The target is ethanolamine-phosphate cytidylyltransferase, or possibly one domain of it.

Target sequence: MSETKGQKRVYVDMVGDLWHYGHVNFCRQAKALGDYLIVGICKDEDVTGYKRAPILHGHERVASAEGCKYVDEVLYDDVPLVVTKEFIEKHRIDIVAHGSDFDTAKLEKYYKAPMDLGIFQMLPYTGGISTTEILTRIRDGGHLDHITKKDG

Starting binder: SKEEIKKLKNQLAMLKLMIRQIKKGKERGDNDQIKNNKKSFKEVLEQIIEEYGYEDVVEDFDKEVENMSIEELLEILKKLIKKYEELKAQ

Predicted structure:
């Protein structure tokens, strides 16, 4: 564990797709656990085998996260699927956090090392916004009418 | 609904995970780990109580979550698991 002079390093990872205020609130909460927030953006190749494909490309999701005032560092190429003790040591991570709106069995699989080390922290998920909610509003709100024009 | 039952099951698993992290915090003497996981436990618990009306799971306690022992948190979890099984049996 890093015990450097009062700077606690917090790690979270996420897809970071269609960056919204839920991502901002999550990062604010994660930053408040320590002094320095590292955000790992899931690589495109890892997401396609894991979940539905993100709408934004990896570099776009990285750029979105880099713009958040609570985020001190963004990782992409080095982001692992499973957070190991080696990864924790390499980045001098003191706390690993994750949102609560996720399958707990998968959390135990992917974050076993930080849980065993006693540095894992669950954070509450911000309700009222999600990628699915944004897509639902686009689908139902007529927002595509300006893009897709079809004769009836 | 099936989504409500699945959501509650995952919330209970999260509470159990948070208790485990509190135990690890005590083993390590990490007071911030204890405090932060108790805060998250309280937030998830309040969401469950508000959504399902399960205020009775805390009625036997005259203290806030941050002041509860691990045994008291486990007692709350046990009561919630009973509520979940009743909901699932409907």
């Amino acid at each position: 564990m890093s015990e450097t002079k009062g700077q606690k390093r917090v790690y979270v990872d996420m897809v970071g797709d269609l960056w919204h205020y839920g991502h901002v609130n999550f990062c604010r909460q994660a930053k408040a656990l320590g002094d320095y927030l590292i955000v790992g953006i899931c690589k495109d190749e890892d997401v396609t085998g894991y979940k539905r494909a993100p709408i934004l490309h990896g570099h776009e999701r990285v750029a979105s996260a880099e713009g958040c005032k609570y985020v001190d560092e963004v990782l992409y190429d080095d982001v692992p699927l499973v957070v190991t003790k080696e990864f924790i040591e390499k980045h001098r991570i003191d706390i690993v956090a994750h949102g609560s709106d996720f399958d707990t069995a998968k959390l135990e699989k992917y974050y076993k090392a930080p849980m065993d080390l006693g540095i894992f922290q669950m954070l509450p998920y911000t309700g009222g916004i999600s990628t699915t909610e944004i897509l639902t509003r686009i689908r139902d709100g007529g927002h595509l009418d300006h893009i897709t024009k079809k004769d009836g | 609904s099936k989504e409500e039952i699945k959501k509650l099951k995952n919330q209970l698993a999260m509470l159990k995970l948070m208790i485990r992290q509190i135990k690890k915090g005590k083993e390590r003497g990490d007071n911030d780990q204890i405090k932060n996981n108790k805060k998250s436990f309280k937030e998830v618990l309040e969401q469950i109580i508000e959504e399902y009306g399960y205020e009775d799971v805390v009625e036997d306690f005259d203290k806030e979550v941050e002041n509860m022992s691990i045994e008291e948190l486990l007692e709350i979890l046990k009561k919630l698991i009973k509520k979940y099984e009743e909901l699932k049996a409907q």

Every binding outcome here is computed from a predicted structure, and nothing is measured.

## Trial 1

Put simply, R20H+Q21M is predicted to make this binder stick less tightly. On its first helix, histidine gives up arginine's salt bridge to target E108. Methionine still lies against target M115 and F120, but cannot donate glutamine's hydrogen bonds to their backbone. Either loss could matter, and the start remains our working design.

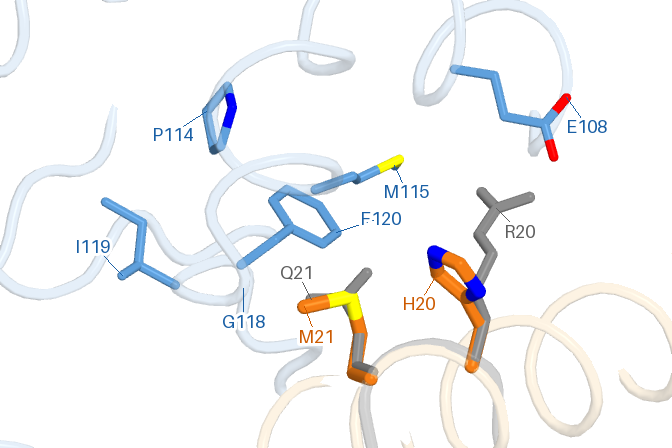
R20H+Q21M near target E108, M115 and F120, with old side chains gray, new ones orange and target residues blue. Here and below, any dashes link polar atoms that lie close in one sampled model; a bond that most other predictions lack is treated as absent in the text.

## Trial 2

Bottom line on N36L: much poorer predicted binding. This second-helix position keeps touching target L33, but its backbone hydrogen bond to target Q121 disappears. Binder L17 and Q33 also lose contacts, suggesting a wider shift.

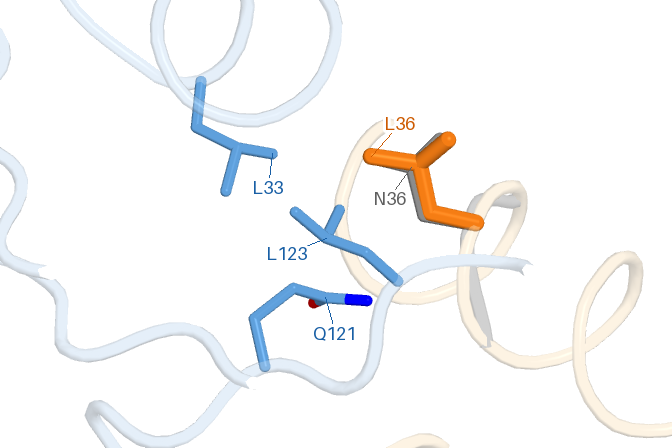
N36L near target L33 and Q121, with the old binder overlaid on the new pose.

## Trial 3

With L17Y, the modelled grip is worse. Tyrosine keeps the first helix against target M115, F120 and M122, adding a hydrogen bond to F120's backbone. But binder N10, R20 and Q21 lose polar contacts, perhaps displaced by the larger ring.

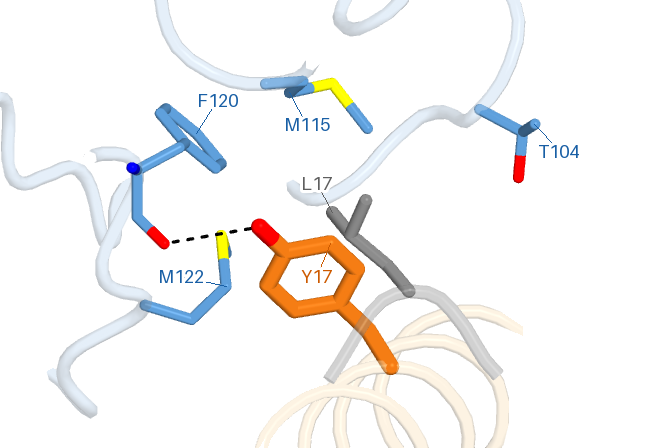
L17Y beside target M115, F120 and M122.

## Trial 4

M14V+L17V+N36R is expected to make the binder stick far less tightly. Both valines retain their packing partners, while arginine brings positive charge near target K8. Binder N10 also loses its hydrogen bonds to target F102 and T104. Repulsion may contribute, but we cannot separate the mutations.

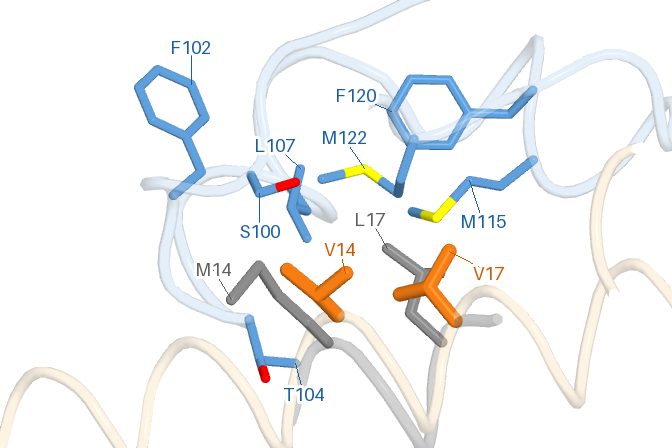
M14V+L17V near target S100, M115, F120 and M122.

## Trial 5

For D32G, the prediction is poorer binding. Glycine removes the second helix's salt bridge to target K8, and its flexibility may also unsettle that helix.

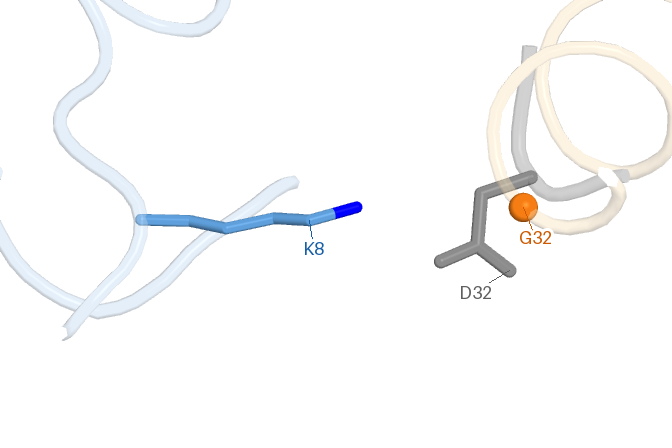
D32G opposite target K8.

## Trial 6

With K24F, the binder is predicted to grip better. On the first helix, lysine's hydrogen bond to the target's D116 backbone gives way to a ring lying across D116, L117 and G118. Binder R20 switches its salt bridge from target E108 to D116, and binder D32 loses its bridge. The broader packing plausibly outweighs the losses, and K24F enters the working design.

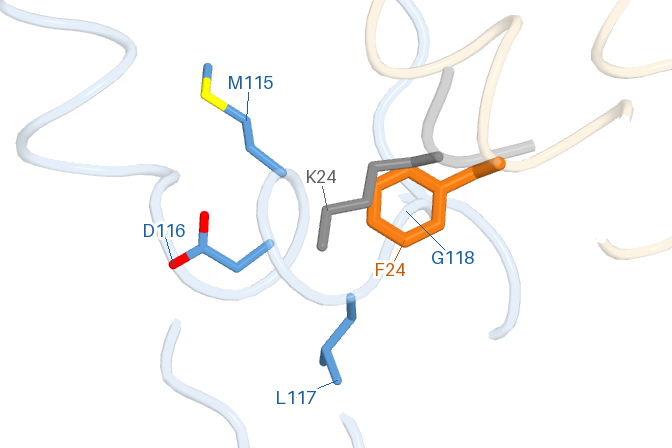
K24F beside target D116, L117 and G118.

## Trial 7

In short, L17F+Q33I makes predicted binding far weaker. Before, binder L17 sits against target M115, F120 and M122, and binder Q33 hydrogen-bonds to the target's G118 backbone. The variant cannot be placed reliably, so we have no new contacts to explain the result.

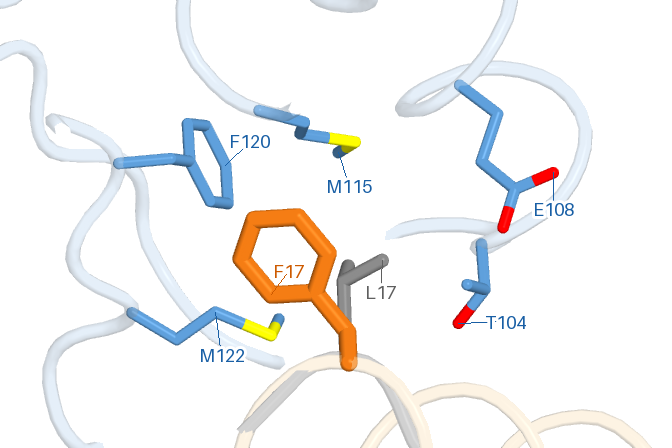
L17F overlaid on the earlier design's pose, near target M115, F120 and M122.

## Trial 8

The verdict on F24K+N36A: much poorer computed binding. Lysine regains its bond to the target's D116 backbone but gives up the ring's packing against D116 and L117, and binder R28 lets go of the L117 backbone. Position 36 only grazes the target either way, so the missing ring is a suspect, though not isolated.

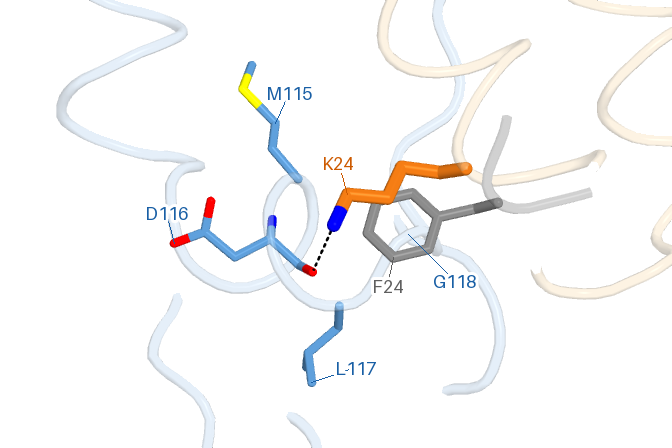
F24K beside target D116, L117 and G118.

## Trial 9

With L17I+E43H, the modelled grip improves. Isoleucine stays against target M115 and F120 but leaves M122, while histidine, on the second helix, rests on target P124 as glutamate did. Binder N10 and M14 gain packing against target T104, suggesting a subtle reseating. Neither mutation earns sole credit, and both carry forward.

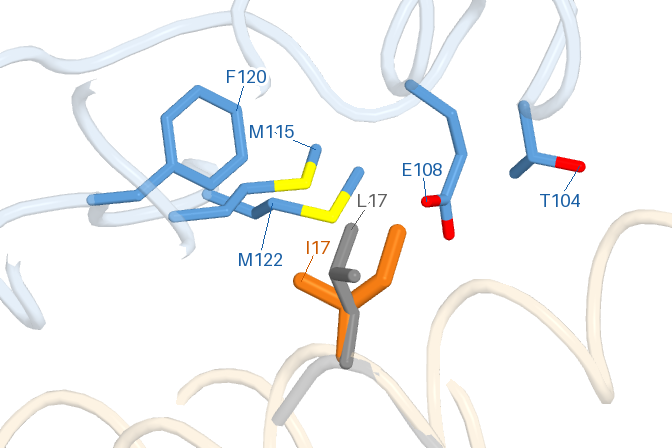
L17I near target M115, F120 and M122.

## Trial 10

Put simply, F24Y is predicted to loosen binding greatly. Tyrosine adds only a hydroxyl, and it hydrogen-bonds to the target's D116 backbone, but packing against target L117 disappears. Binder R20 also moves from target D116 back to E108. As with lysine, that backbone bond seems a poor trade for nonpolar contact.

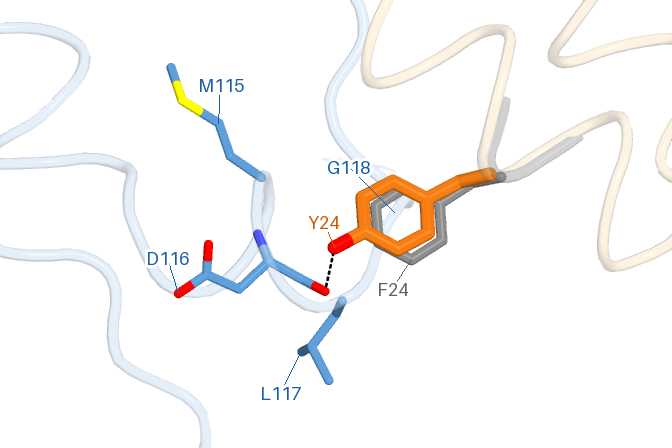
F24Y beside target D116, L117 and G118.

## Trial 11

Bottom line on S40A: predicted binding is essentially unaffected. This second-helix serine hydrogen-bonds to target Q121 and the M122 backbone, whereas alanine hardly reaches them. Those bonds may only repay the cost of taking serine out of water. The working design keeps serine.

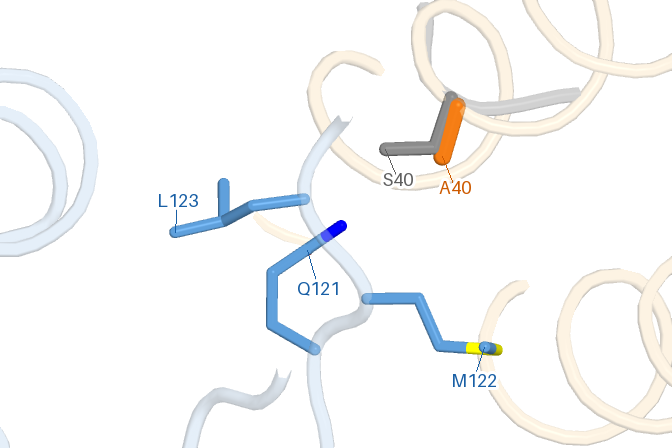
S40A near target Q121 and M122.

## Trial 12

With A13G+M14L+N67D, the computed grip is about the same. On the first helix, glycine mostly withdraws from target T104, while leucine preserves methionine's contacts with target S100, T104 and M122. Binder position 67, in a loop, makes no lasting contact either way. None is adopted.

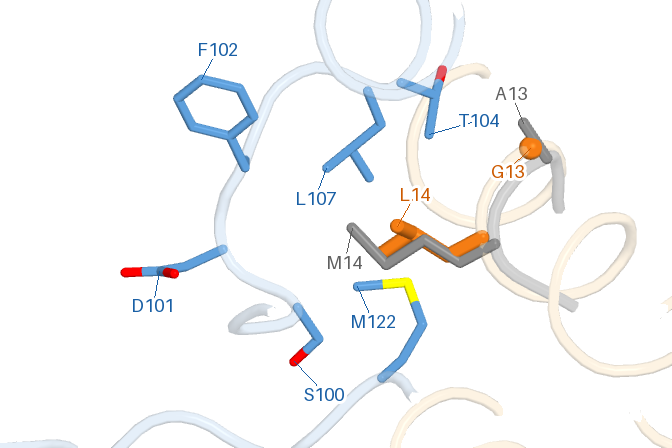
A13G+M14L near target S100, T104 and M122.

## Trial 13

M14L+Q33R is expected to make the binder stick less tightly. Leucine again keeps the same partners. Arginine adds a bond to the target's F120 backbone and contact with I119, while binder R28 loses packing against target G118. These contacts do not clearly explain the decline.

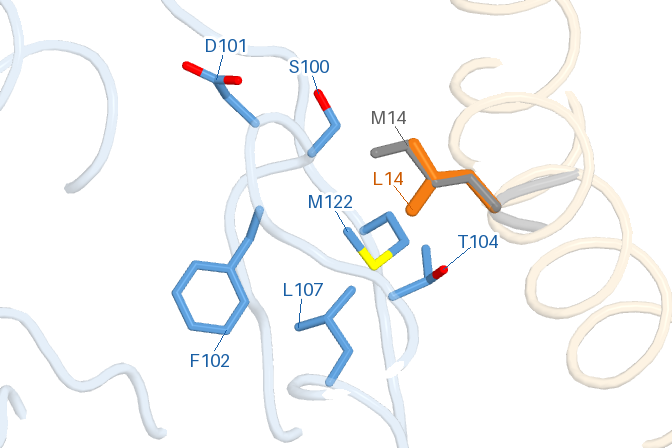
M14L beside target S100, T104 and M122.

## Trial 14

For M14L+M18A+S40A, the prediction is improved binding. All three positions face target M122. Leucine keeps its contacts and A18 largely pulls away, while A40 trades serine's hydrogen bonds for packing and binder I17 regains M122. S40A alone changes little, so perhaps trimming M18 lets its neighbours settle closer, though that is not isolated. All three join the working design.

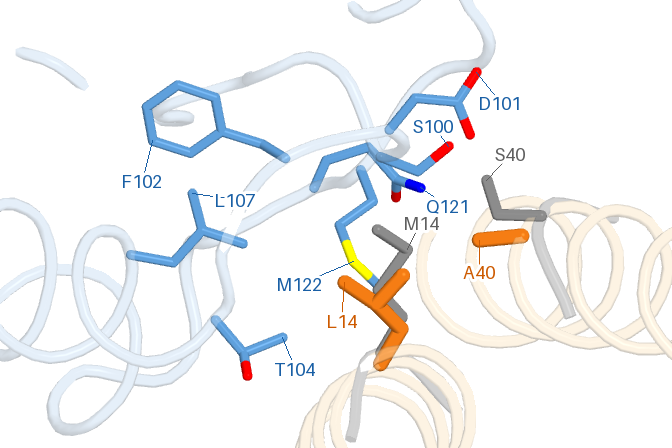
M14L+S40A near target T104, Q121 and M122.

## Trial 15

With R28Y+D32V, the modelled grip is far worse. On the first helix, tyrosine keeps arginine's bond to the target's L117 backbone but loses the one to G118. Valine abandons a faint contact with target K8. Arginine's multiple donors may suit this exposed backbone better, though either mutation could be responsible.

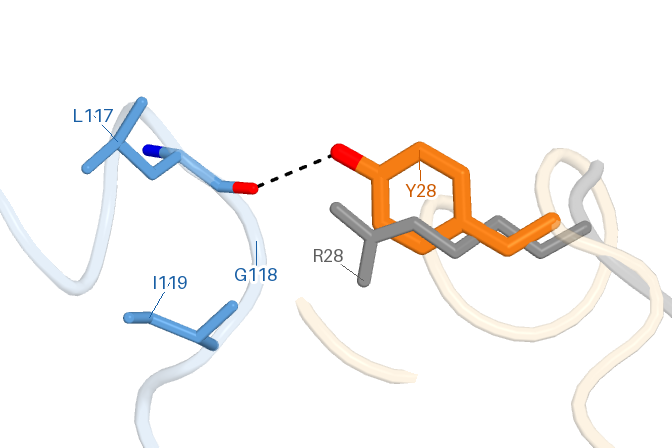
R28Y beside target L117 and G118.

## Trial 16

In short, A13P+A18V leaves predicted binding about as before. Proline, like alanine, sits against target T104, and valine still only brushes target M122. Gains at binder I17 may offset losses at L14. Proline usually strains a helix, but no net penalty shows here. Neither mutation is kept.

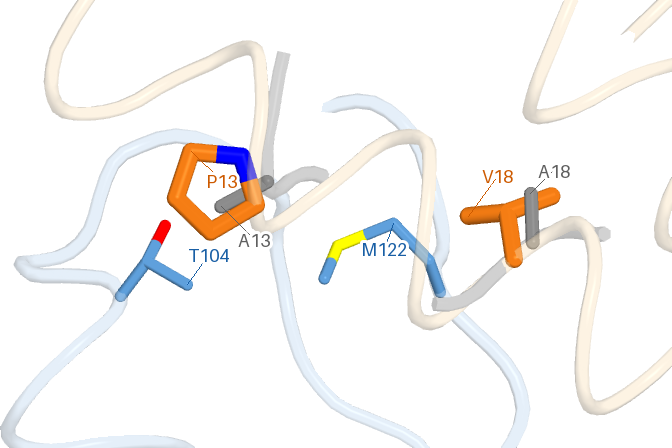
A13P+A18V near target T104 and M122.

## Trial 17

The verdict on F24I+N36H+H43D: much poorer predicted binding. Isoleucine misses target L117, position 36 loses its backbone bond to target Q121, and aspartate scarcely reaches target P124. Both helices lose contacts, so the blame may be shared.

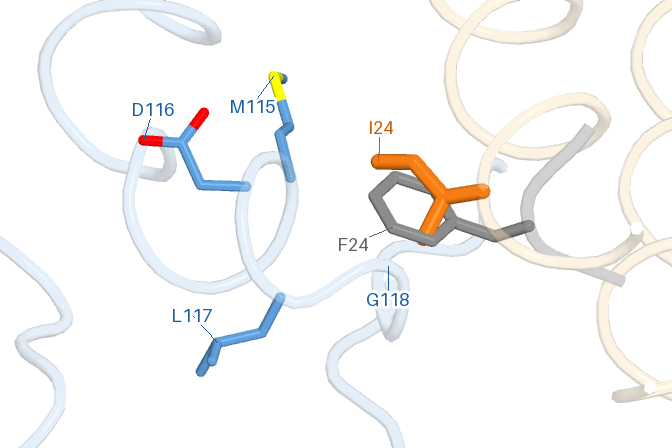
F24I beside target L117 and G118.

## Trial 18

With N10D+R28S+Q33T, the binder is predicted to grip far worse. Aspartate, on the first helix, loses asparagine's bonds to the target backbone at F102 and T104 and puts negative charge near D103. Serine and threonine appear too short to reach the target's backbone around G118. Any of these could contribute.

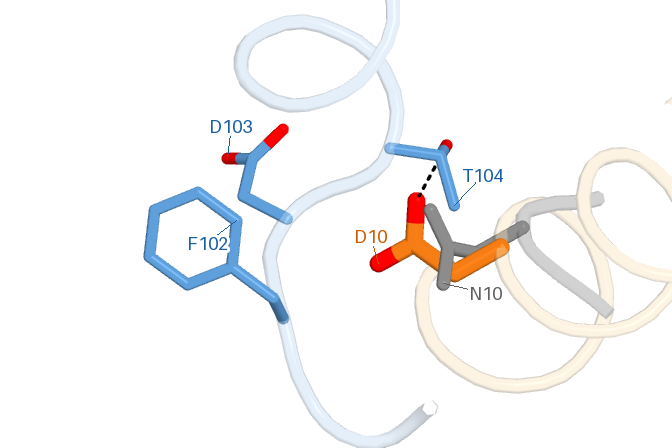
N10D near target F102, D103 and T104.

## What the predictions favor

The best design comes from trial 14 and carries M14L+L17I+M18A+K24F+S40A+E43H. Its interface is confidently modelled, and its predicted binding is far better than the start's.

Final binder: SKEEIKKLKNQLALLKIAIRQIKFGKERGDNDQIKNNKKAFKHVLEQIIEEYGYEDVVEDFDKEVENMSIEELLEILKKLIKKYEELKAQ

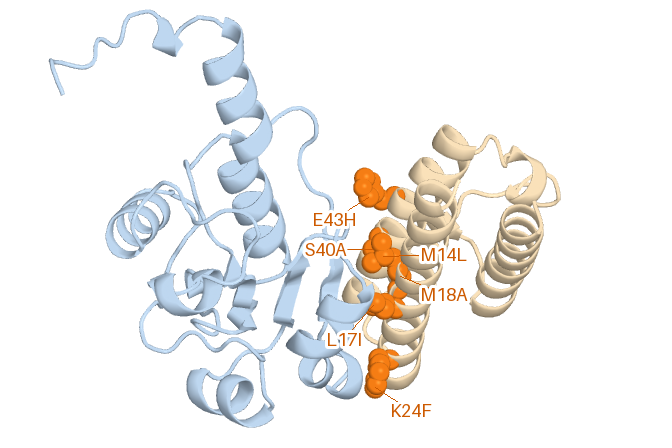
The final complex, with the target pale blue, the binder pale orange and the mutated side chains as orange spheres.

At the centre, the predictions favor modest nonpolar side chains around target M115, F120 and M122: binder L14 and I17, combined with alanines at 18 and 40. Phenylalanine at binder position 24 covers target L117 and G118, while binder H43 rests on target P124.

Around that packing, they favor polar side chains that reach the target's backbone: binder N10 at F102 and T104, and binder Q21, R28 and Q33 along the stretch from M115 to F120. Binder N36 and N37 hold target Q121, and binder R20 pairs with target D116.

They disfavor aromatic rings at binder position 17, lysine or tyrosine at 24, glycine at 32 and replacements for N36. On evidence from combined mutations, they also argue against shortening R28 and Q33 or placing like charges beside target K8 and D103.